# Tuning a nanobody against a Bacteroidota HMA domain-containing protein

Target, an HMA domain-containing protein from Bacteroidota: MQVEVFKTNVKTKKNADMVVNLIKRILPVGKVNFDLEDCDKILRIEANEIQLQSILKLLLDLGFTCTPLE

Starting nanobody binder, numbered sequentially like the target: QVQLQESGGGLVQPGGSLRLSCAASGSSIKDKFMGWYRQAPGKQREPVAISLSVTSAWYAEPVKGRFTISRDNAQNKVYLQMNSLKPEDTAVYYCWLFTPDGSYESWGQGTQVTVSS

Predicted starting complex, target first:
Amino acid sequence: MQVEVFKTNVKTKKNADMVVNLIKRILPVGKVNFDLEDCDKILRIEANEIQLQSILKLLLDLGFTCTPLE
Amino acid sequence: QVQLQESGGGLVQPGGSLRLSCAASGSSIKDKFMGWYRQAPGKQREPVAISLSVTSAWYAEPVKGRFTISRDNAQNKVYLQMNSLKPEDTAVYYCWLFTPDGSYESWGQGTQVTVSS
Repeated sequence: MQVEVFKTNVKTKKNADMVVNLIKRILPVGKVNFDLEDCDKILRIEANEIQLQSILKLLLDLGFTCTPLE
Repeated sequence: QVQLQESGGGLVQPGGSLRLSCAASGSSIKDKFMGWYRQAPGKQREPVAISLSVTSAWYAEPVKGRFTISRDNAQNKVYLQMNSLKPEDTAVYYCWLFTPDGSYESWGQGTQVTVSS
């Protein structure tokens, strides 16, 4: 189990839910959540294998920024 | 309820091409995620290509550069152009619809694609 954390510009719960729902459908992930209370709008993903480039591209294709923090 | 019907599958030689179509009925596909999954024998169903909007699409790594998804909101259809087909692409291909808010999901019945000499 690996954890990756991303800074994003996702601002609303509606958009965060959309991103979480899509990630869970497309990528082999466990827990996926946002911390929108954080100023960096943190996206956290737990998976056995993190597909970093797929996550970055997916967020970009949805119109958001996404940068790995760790 | 949205019903999805795939067409265009078949048998093709390696290096060949096929174009899959998916017709939706019961609701507009506008503002919905639409795409294609596939399932090879003995494997889990996996995503292949997702139309996120009229101008944006996501592709699984094994198909990037070879497959192109497109949509026609006016005709309520989504297409998958599959080029440079390989034996590894052999699978049942399913049309998929998903609302961005997560409230609804629909699957087609599947169309067989077989890549073999």

Every structure and binding outcome described here is a computational prediction, not a measurement.

## L52Y and W58N

In the binder's CDR2, L52 packs against target D61 and L62, and W58 against target I26 and L58. Here L52Y with W58N sharply lowers predicted binding. No reliable pose emerges, perhaps because asparagine cannot cover the hydrophobic surface that tryptophan did. The starting design remains the parent sequence.

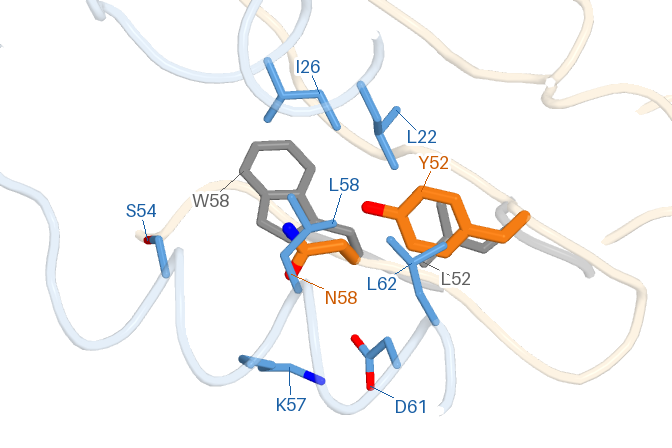
L52Y and W58N near target I26, L58, D61 and L62, with old side chains gray, new ones orange and target residues blue. The close-ups each come from a single predicted structure, whose polar contacts are dashed; a bond that most other predictions lack is treated as absent in the text.

## S56H and W96D

Binder S56 in CDR2 hydrogen-bonds to the backbone of target D61, while W96 in CDR3 rests on target R25. If we introduce S56H and W96D, we see tighter predicted binding. H56 packs against target D61, D96 forms a salt bridge with target R25, and binder A57 gains a backbone hydrogen bond to target K57. Either mutation could be responsible, and both enter the parent sequence.

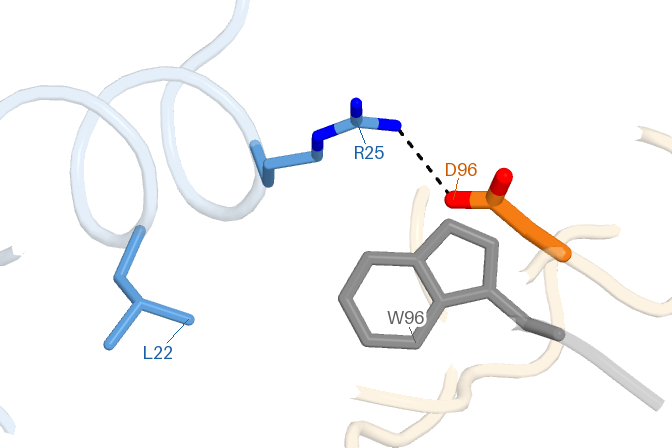
W96D beside target L22 and R25.

## I50P and F98L

Binder I50 in CDR2 grazes target L22, R25 and I26, and F98 in CDR3 packs against target L22 and R25. After I50P and F98L, the binder shows a large loss in predicted affinity. Its placement becomes uncertain, possibly because proline distorts the strand leading into CDR2. We keep the parent sequence.

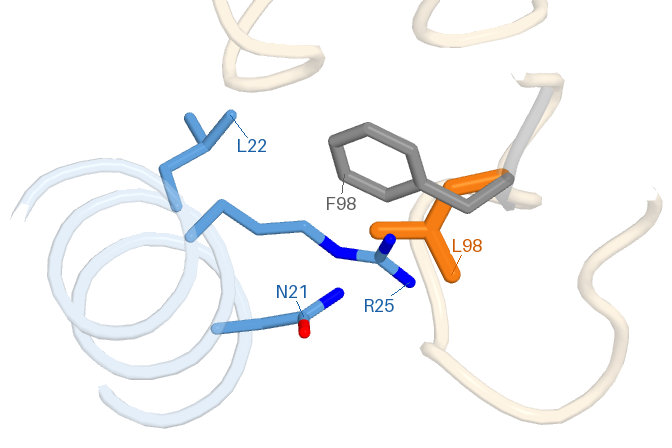
F98L near target N21, L22 and R25.

## D96W, F98L and D101Y

Within CDR3, D96 pairs with target R25, F98 contacts target L22 and R25, and D101 has no steady partner. Modelled engagement of the target intensifies with D96W, F98L and D101Y. W96 and L98 both pack against target R25, while Y101 lies along target K14, N15 and M18 and hydrogen-bonds to N15. This added surface plausibly outweighs the lost salt bridge, though no mutation is tested alone. The mutant becomes the parent sequence.

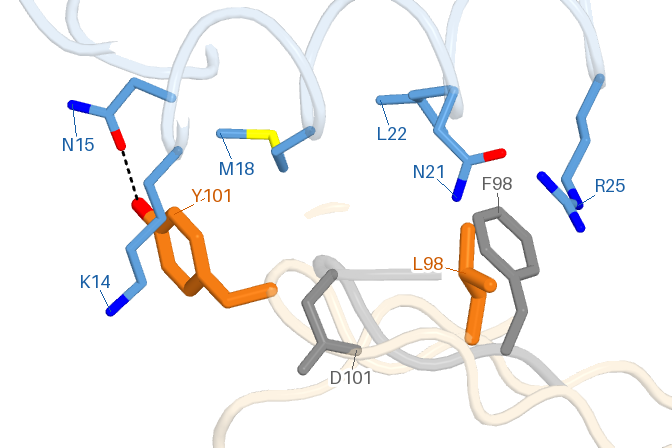
F98L and D101Y with target K14, N15, M18 and R25.

## A57M, L98S and Y101W

The backbone of binder A57 bonds to target K57, L98 contacts target R25, and Y101 spans target K14, N15 and M18. Combining A57M, L98S and Y101W greatly reduces predicted binding. No dependable complex appears. Serine offers less packing and tryptophan lacks tyrosine's hydroxyl, so both may contribute. The parent sequence stands.

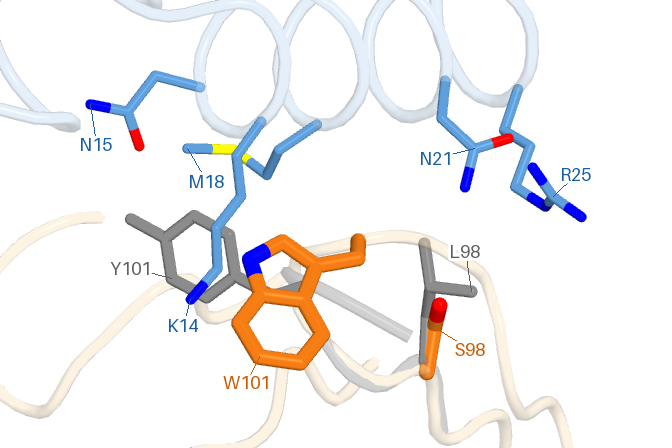
Y101W and L98S near target K14, N15, M18 and R25.

## W58Y and P100Y

Binder W58 lies against target I26 and L27, while P100 in CDR3 only brushes target M18. W58Y and P100Y may render the binder more potent, according to the prediction. Y58 keeps both contacts, Y100 packs onto target M18, and binder L98 and S103 now engage target N21, although A57 loses its hydrogen bond. Fuller coverage of the target helix probably helps. Both mutations join the parent sequence.

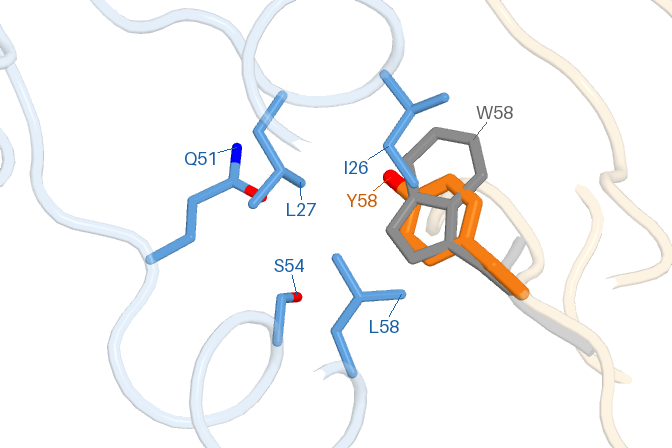
W58Y beside target I26 and L27.

## Y58K, Y100F and E105P

Binder Y58 covers target I26 and L27, Y100 covers target M18, and E105 in CDR3 forms a salt bridge with target R25. Here Y58K, Y100F and E105P lower computed binding steeply. The pose is unresolved, plausibly because a charge now faces hydrophobic residues and the salt bridge is impossible. We discard the mutant.

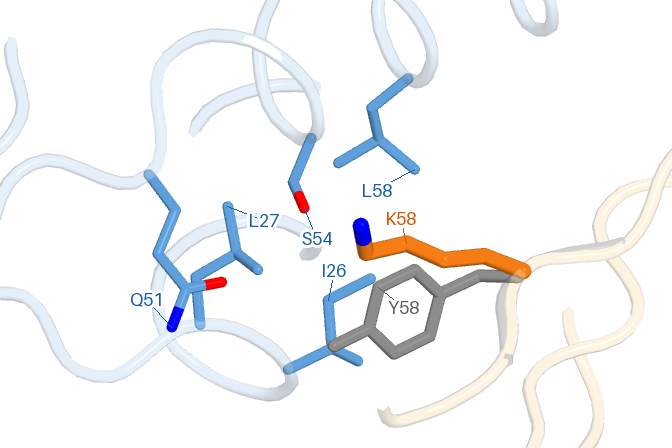
Y58K near target I26, L27 and L58.

## L98K and E105R

Binder L98 packs against target N21 and R25, and E105 pairs with that same arginine. If we introduce L98K and E105R, we see much looser predicted binding. No convincing pose is found, and two new positive charges would likely repel target R25. The parent sequence stays.

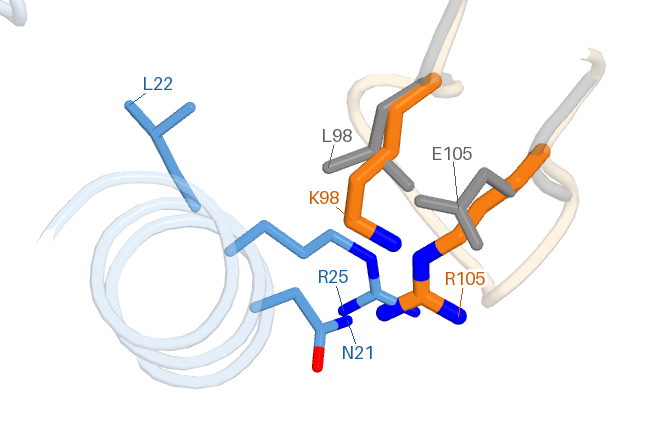
L98K and E105R around target N21 and R25.

## F33L and Y101T

Binder F33 in CDR1 touches target M18, L22 and L62, while Y101 packs on target K14 and M18 and bonds to N15. After F33L and Y101T, predicted affinity falls far below that of the parent sequence, which we retain. The binder shifts, leaving L33 on target M18 and N21 and T101 scarcely reaching N21. Framework Y37 loses its hydrogen bond to the target R25 backbone. The smaller side chains seem unable to hold the original arrangement.

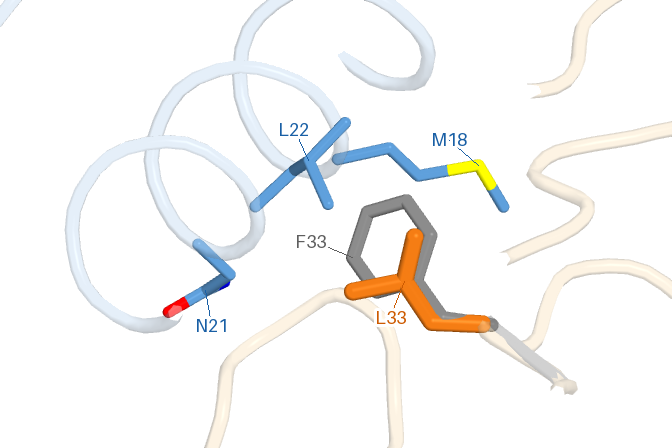
F33L with target M18, N21 and L22.

## L52H and Y100F

Binder L52 rests on target L58, and Y100 on target M18. With L52H and Y100F, modelled engagement wanes markedly. F100 keeps its contact, but H52 moves to target L62 and F64, and the shifted binder loses the Y37 hydrogen bond. Histidine may fit poorly where leucine sat. Neither mutation is kept.

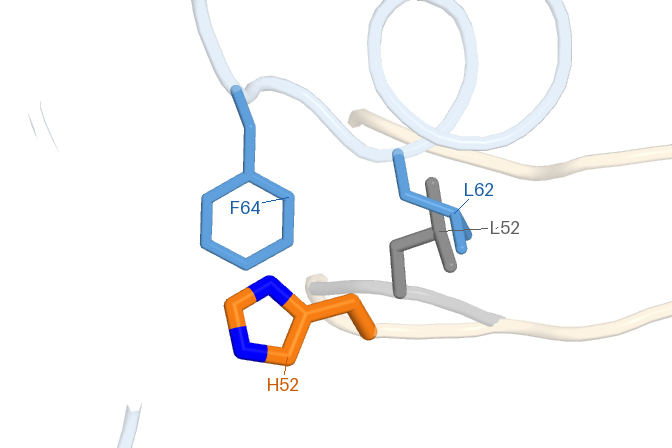
L52H with target L62 and F64.

## I50Y and L52G

Binder I50 and L52 contact target I26 and L58, respectively. The pairing of I50Y and L52G reduces predicted binding drastically. The model cannot place the binder with confidence, perhaps because tyrosine crowds one site while glycine empties the other. The parent sequence is unchanged.

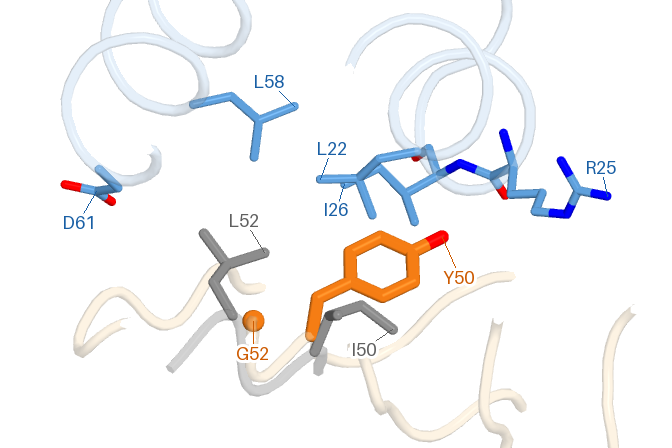
I50Y and L52G near target L22, I26 and L58.

## L52M and L98I

Binder L52 meets target L58, and L98 meets target N21 and R25. L52M and L98I may render the binder far less potent in the model. No trustworthy pose remains to explain why such conservative mutations cost so much, although side-chain shape may matter. We set them aside.

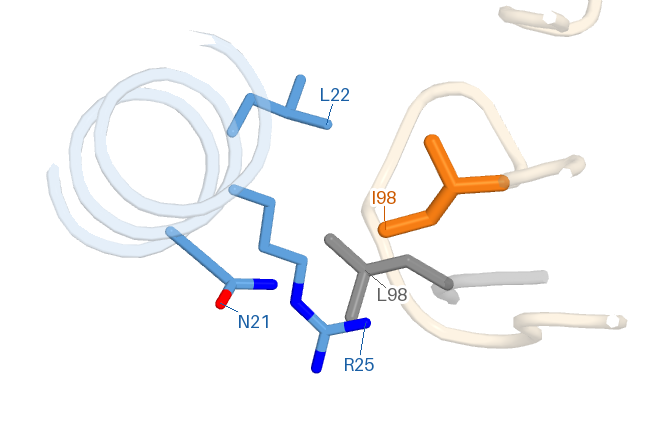
L98I near target N21, L22 and R25.

## H56Y and Y58E

Binder H56 leans on target D61, and Y58 on target I26 and L27. Here H56Y with Y58E lowers predicted binding severely. The complex is poorly defined, and glutamate is probably ill suited to that hydrophobic patch. We continue with the parent sequence.

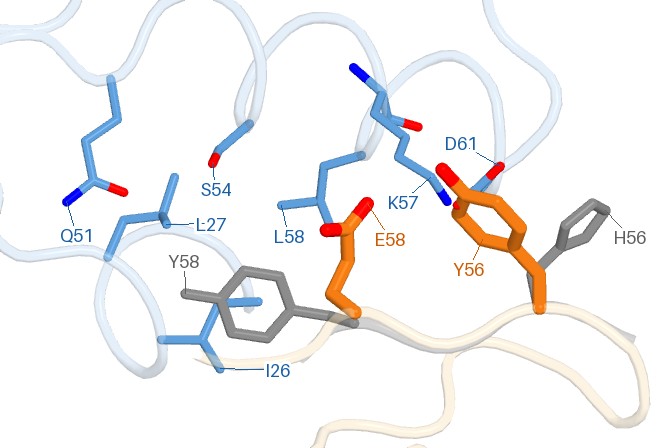
Y58E and H56Y near target I26, L27 and D61.

## L52I, A57G and Y58L

Along CDR2, L52 contacts target L58, A57 skims target K57 and D61, and Y58 contacts target I26 and L27. If we introduce L52I, A57G and Y58L, we see far looser computed binding, with no settled pose. Hydrophobicity alone may be insufficient, or glycine may loosen the backbone. None is carried forward.

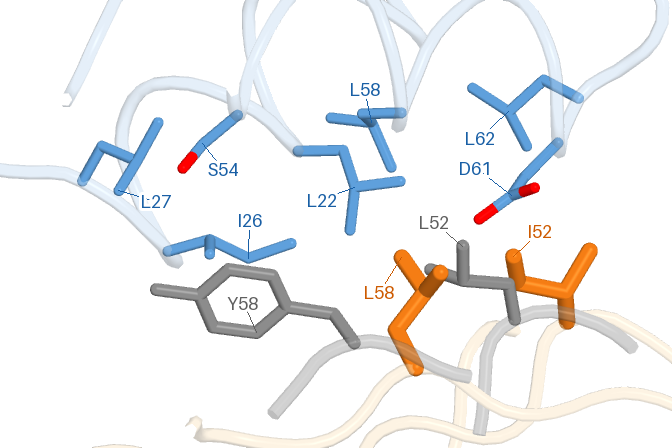
Y58L and L52I near target I26, L27 and L58.

## H56S and E105Q

Binder H56 packs against target D61, while E105 pairs with target R25. After H56S and E105Q, the binder shows a large drop in predicted affinity. S56 still touches target D61, but Q105 offers target R25 only a hydrogen bond, and binder S103 releases target N21. The missing charge is a plausible cause, though it is not isolated. The parent sequence holds.

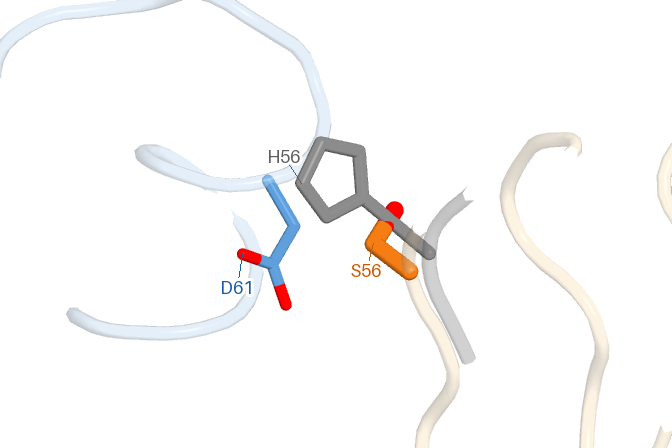
H56S beside target D61.

## F33Y and A57R

Binder F33 sits among target M18, L22 and L62, and A57 lightly touches target K57 and D61. Predicted engagement by the F33Y and A57R mutant wanes sharply, leaving no credible pose. The hydroxyl may be unwelcome among hydrophobic residues, or arginine may repel target K57. We drop both mutations.

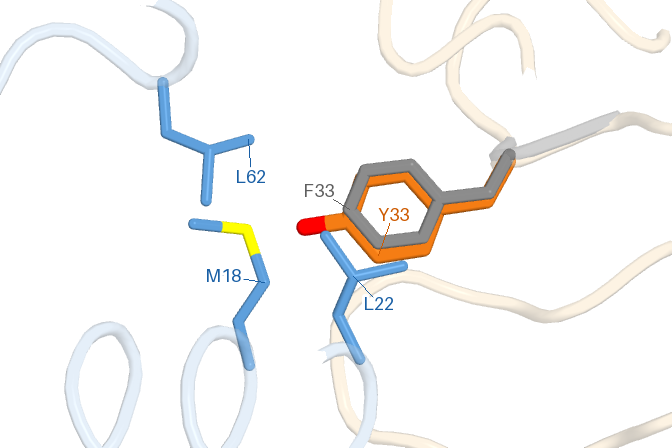
F33Y near target M18, L22 and L62.

## Y101W and S103I

In CDR3, Y101 contacts target K14, N15 and M18, and S103 hydrogen-bonds to target N21. Together, Y101W and S103I reduce modelled binding considerably. W101 retains only target K14, and I103 hardly reaches target N21. Losing both hydrogen bonds probably contributes. The parent sequence is retained.

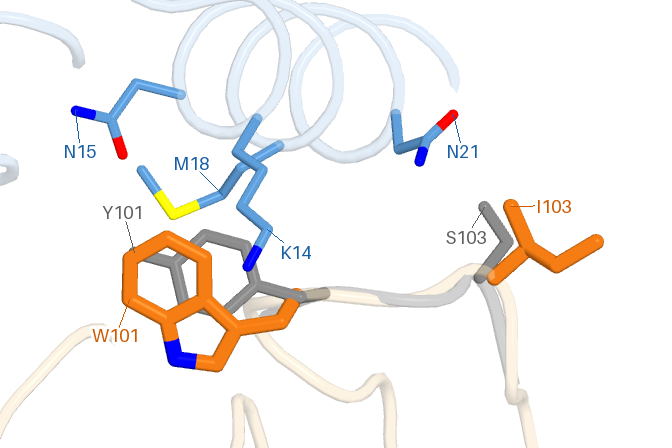
Y101W and S103I with target K14, N15, M18 and N21.

## L98E and Y101D

Binder L98 lies on target N21 and R25, and Y101 along target K14, N15 and M18. L98E and Y101D may render the binder much less potent, the prediction indicates. E98 gains a salt bridge to target R25, but D101 ends up against the like-charged target D17 and the pose shifts. The new ion pair apparently cannot replace the lost packing, so we keep the parent sequence.

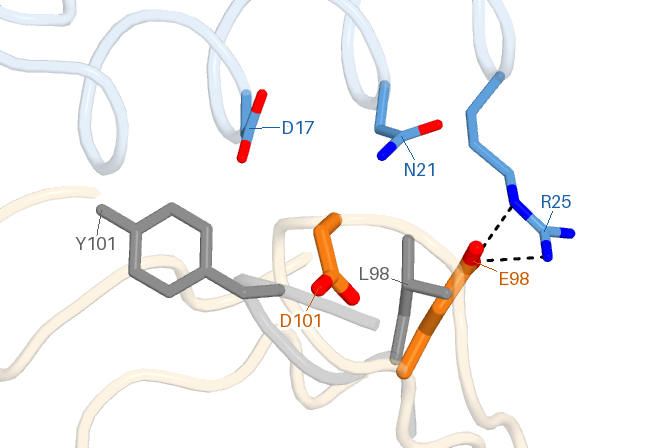
Y101D and L98E with target D17, N21 and R25.

## L52M and Y58H

Binder L52 touches target L58, and Y58 touches target I26 and L27. Here L52M with Y58H lowers predicted binding greatly. M52 reaches target L22, L58 and D61, H58 exchanges target L27 for L58, and binder S103 loses its hydrogen bond. These contacts do not readily explain so large a fall. The parent sequence stays in place.

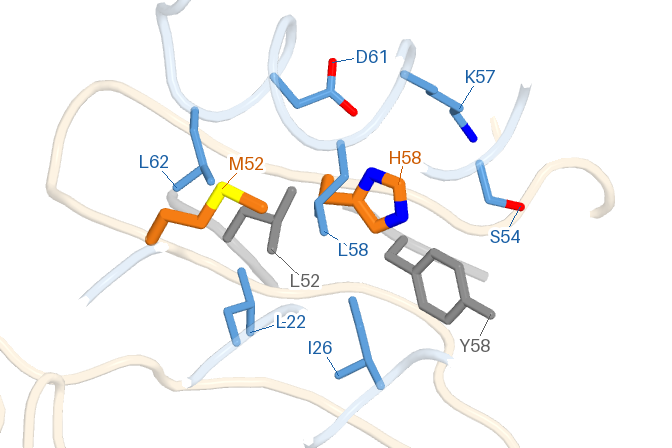
L52M and Y58H with target L22, I26, L58 and D61.

## What this target wants from a binder

The best design carries S56H, W58Y, F98L, P100Y and D101Y, and is predicted to bind far better than the start, with a confidently modelled interface: QVQLQESGGGLVQPGGSLRLSCAASGSSIKDKFMGWYRQAPGKQREPVAISLSVTHAYYAEPVKGRFTISRDNAQNKVYLQMNSLKPEDTAVYYCWLLTYYGSYESWGQGTQVTVSS

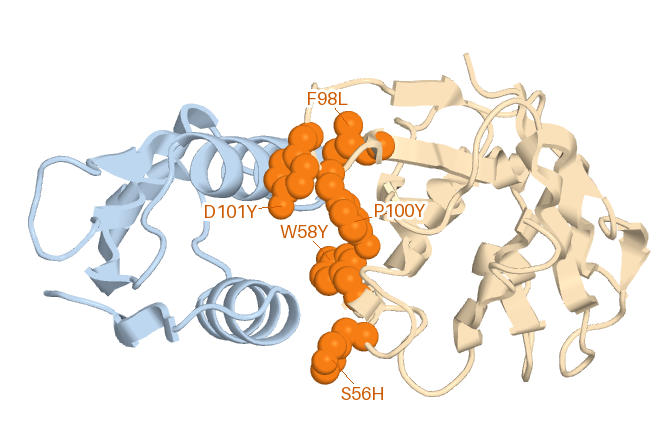
The final complex, with the target pale blue, the binder pale orange and side chains that differ from the start as orange spheres.

The predictions favor close hydrophobic packing on the target's helices. Binder F33 covers target M18, L22 and L62, P47 and I50 meet target I26, and L52 meets target L58. An aromatic residue at binder position 58, tyrosine in the best design, suits target I26 and L27, with binder H56 nearby on target D61.

Around target R25, the models favor nonpolar W96 and L98, a negative charge at 105, and Y37 bonding to the target backbone. Further along, binder tyrosines at 100 and 101 cover target M18, with Y101 also reaching K14 and bonding to N15, while a small polar S103 bonds to target N21.

The predictions disfavor positive charges near target R25, charged residues at binder position 58, and replacing binder F33, I50, L52, Y101 or E105. Because every mutant combines several mutations, these preferences are inferences rather than single-residue effects.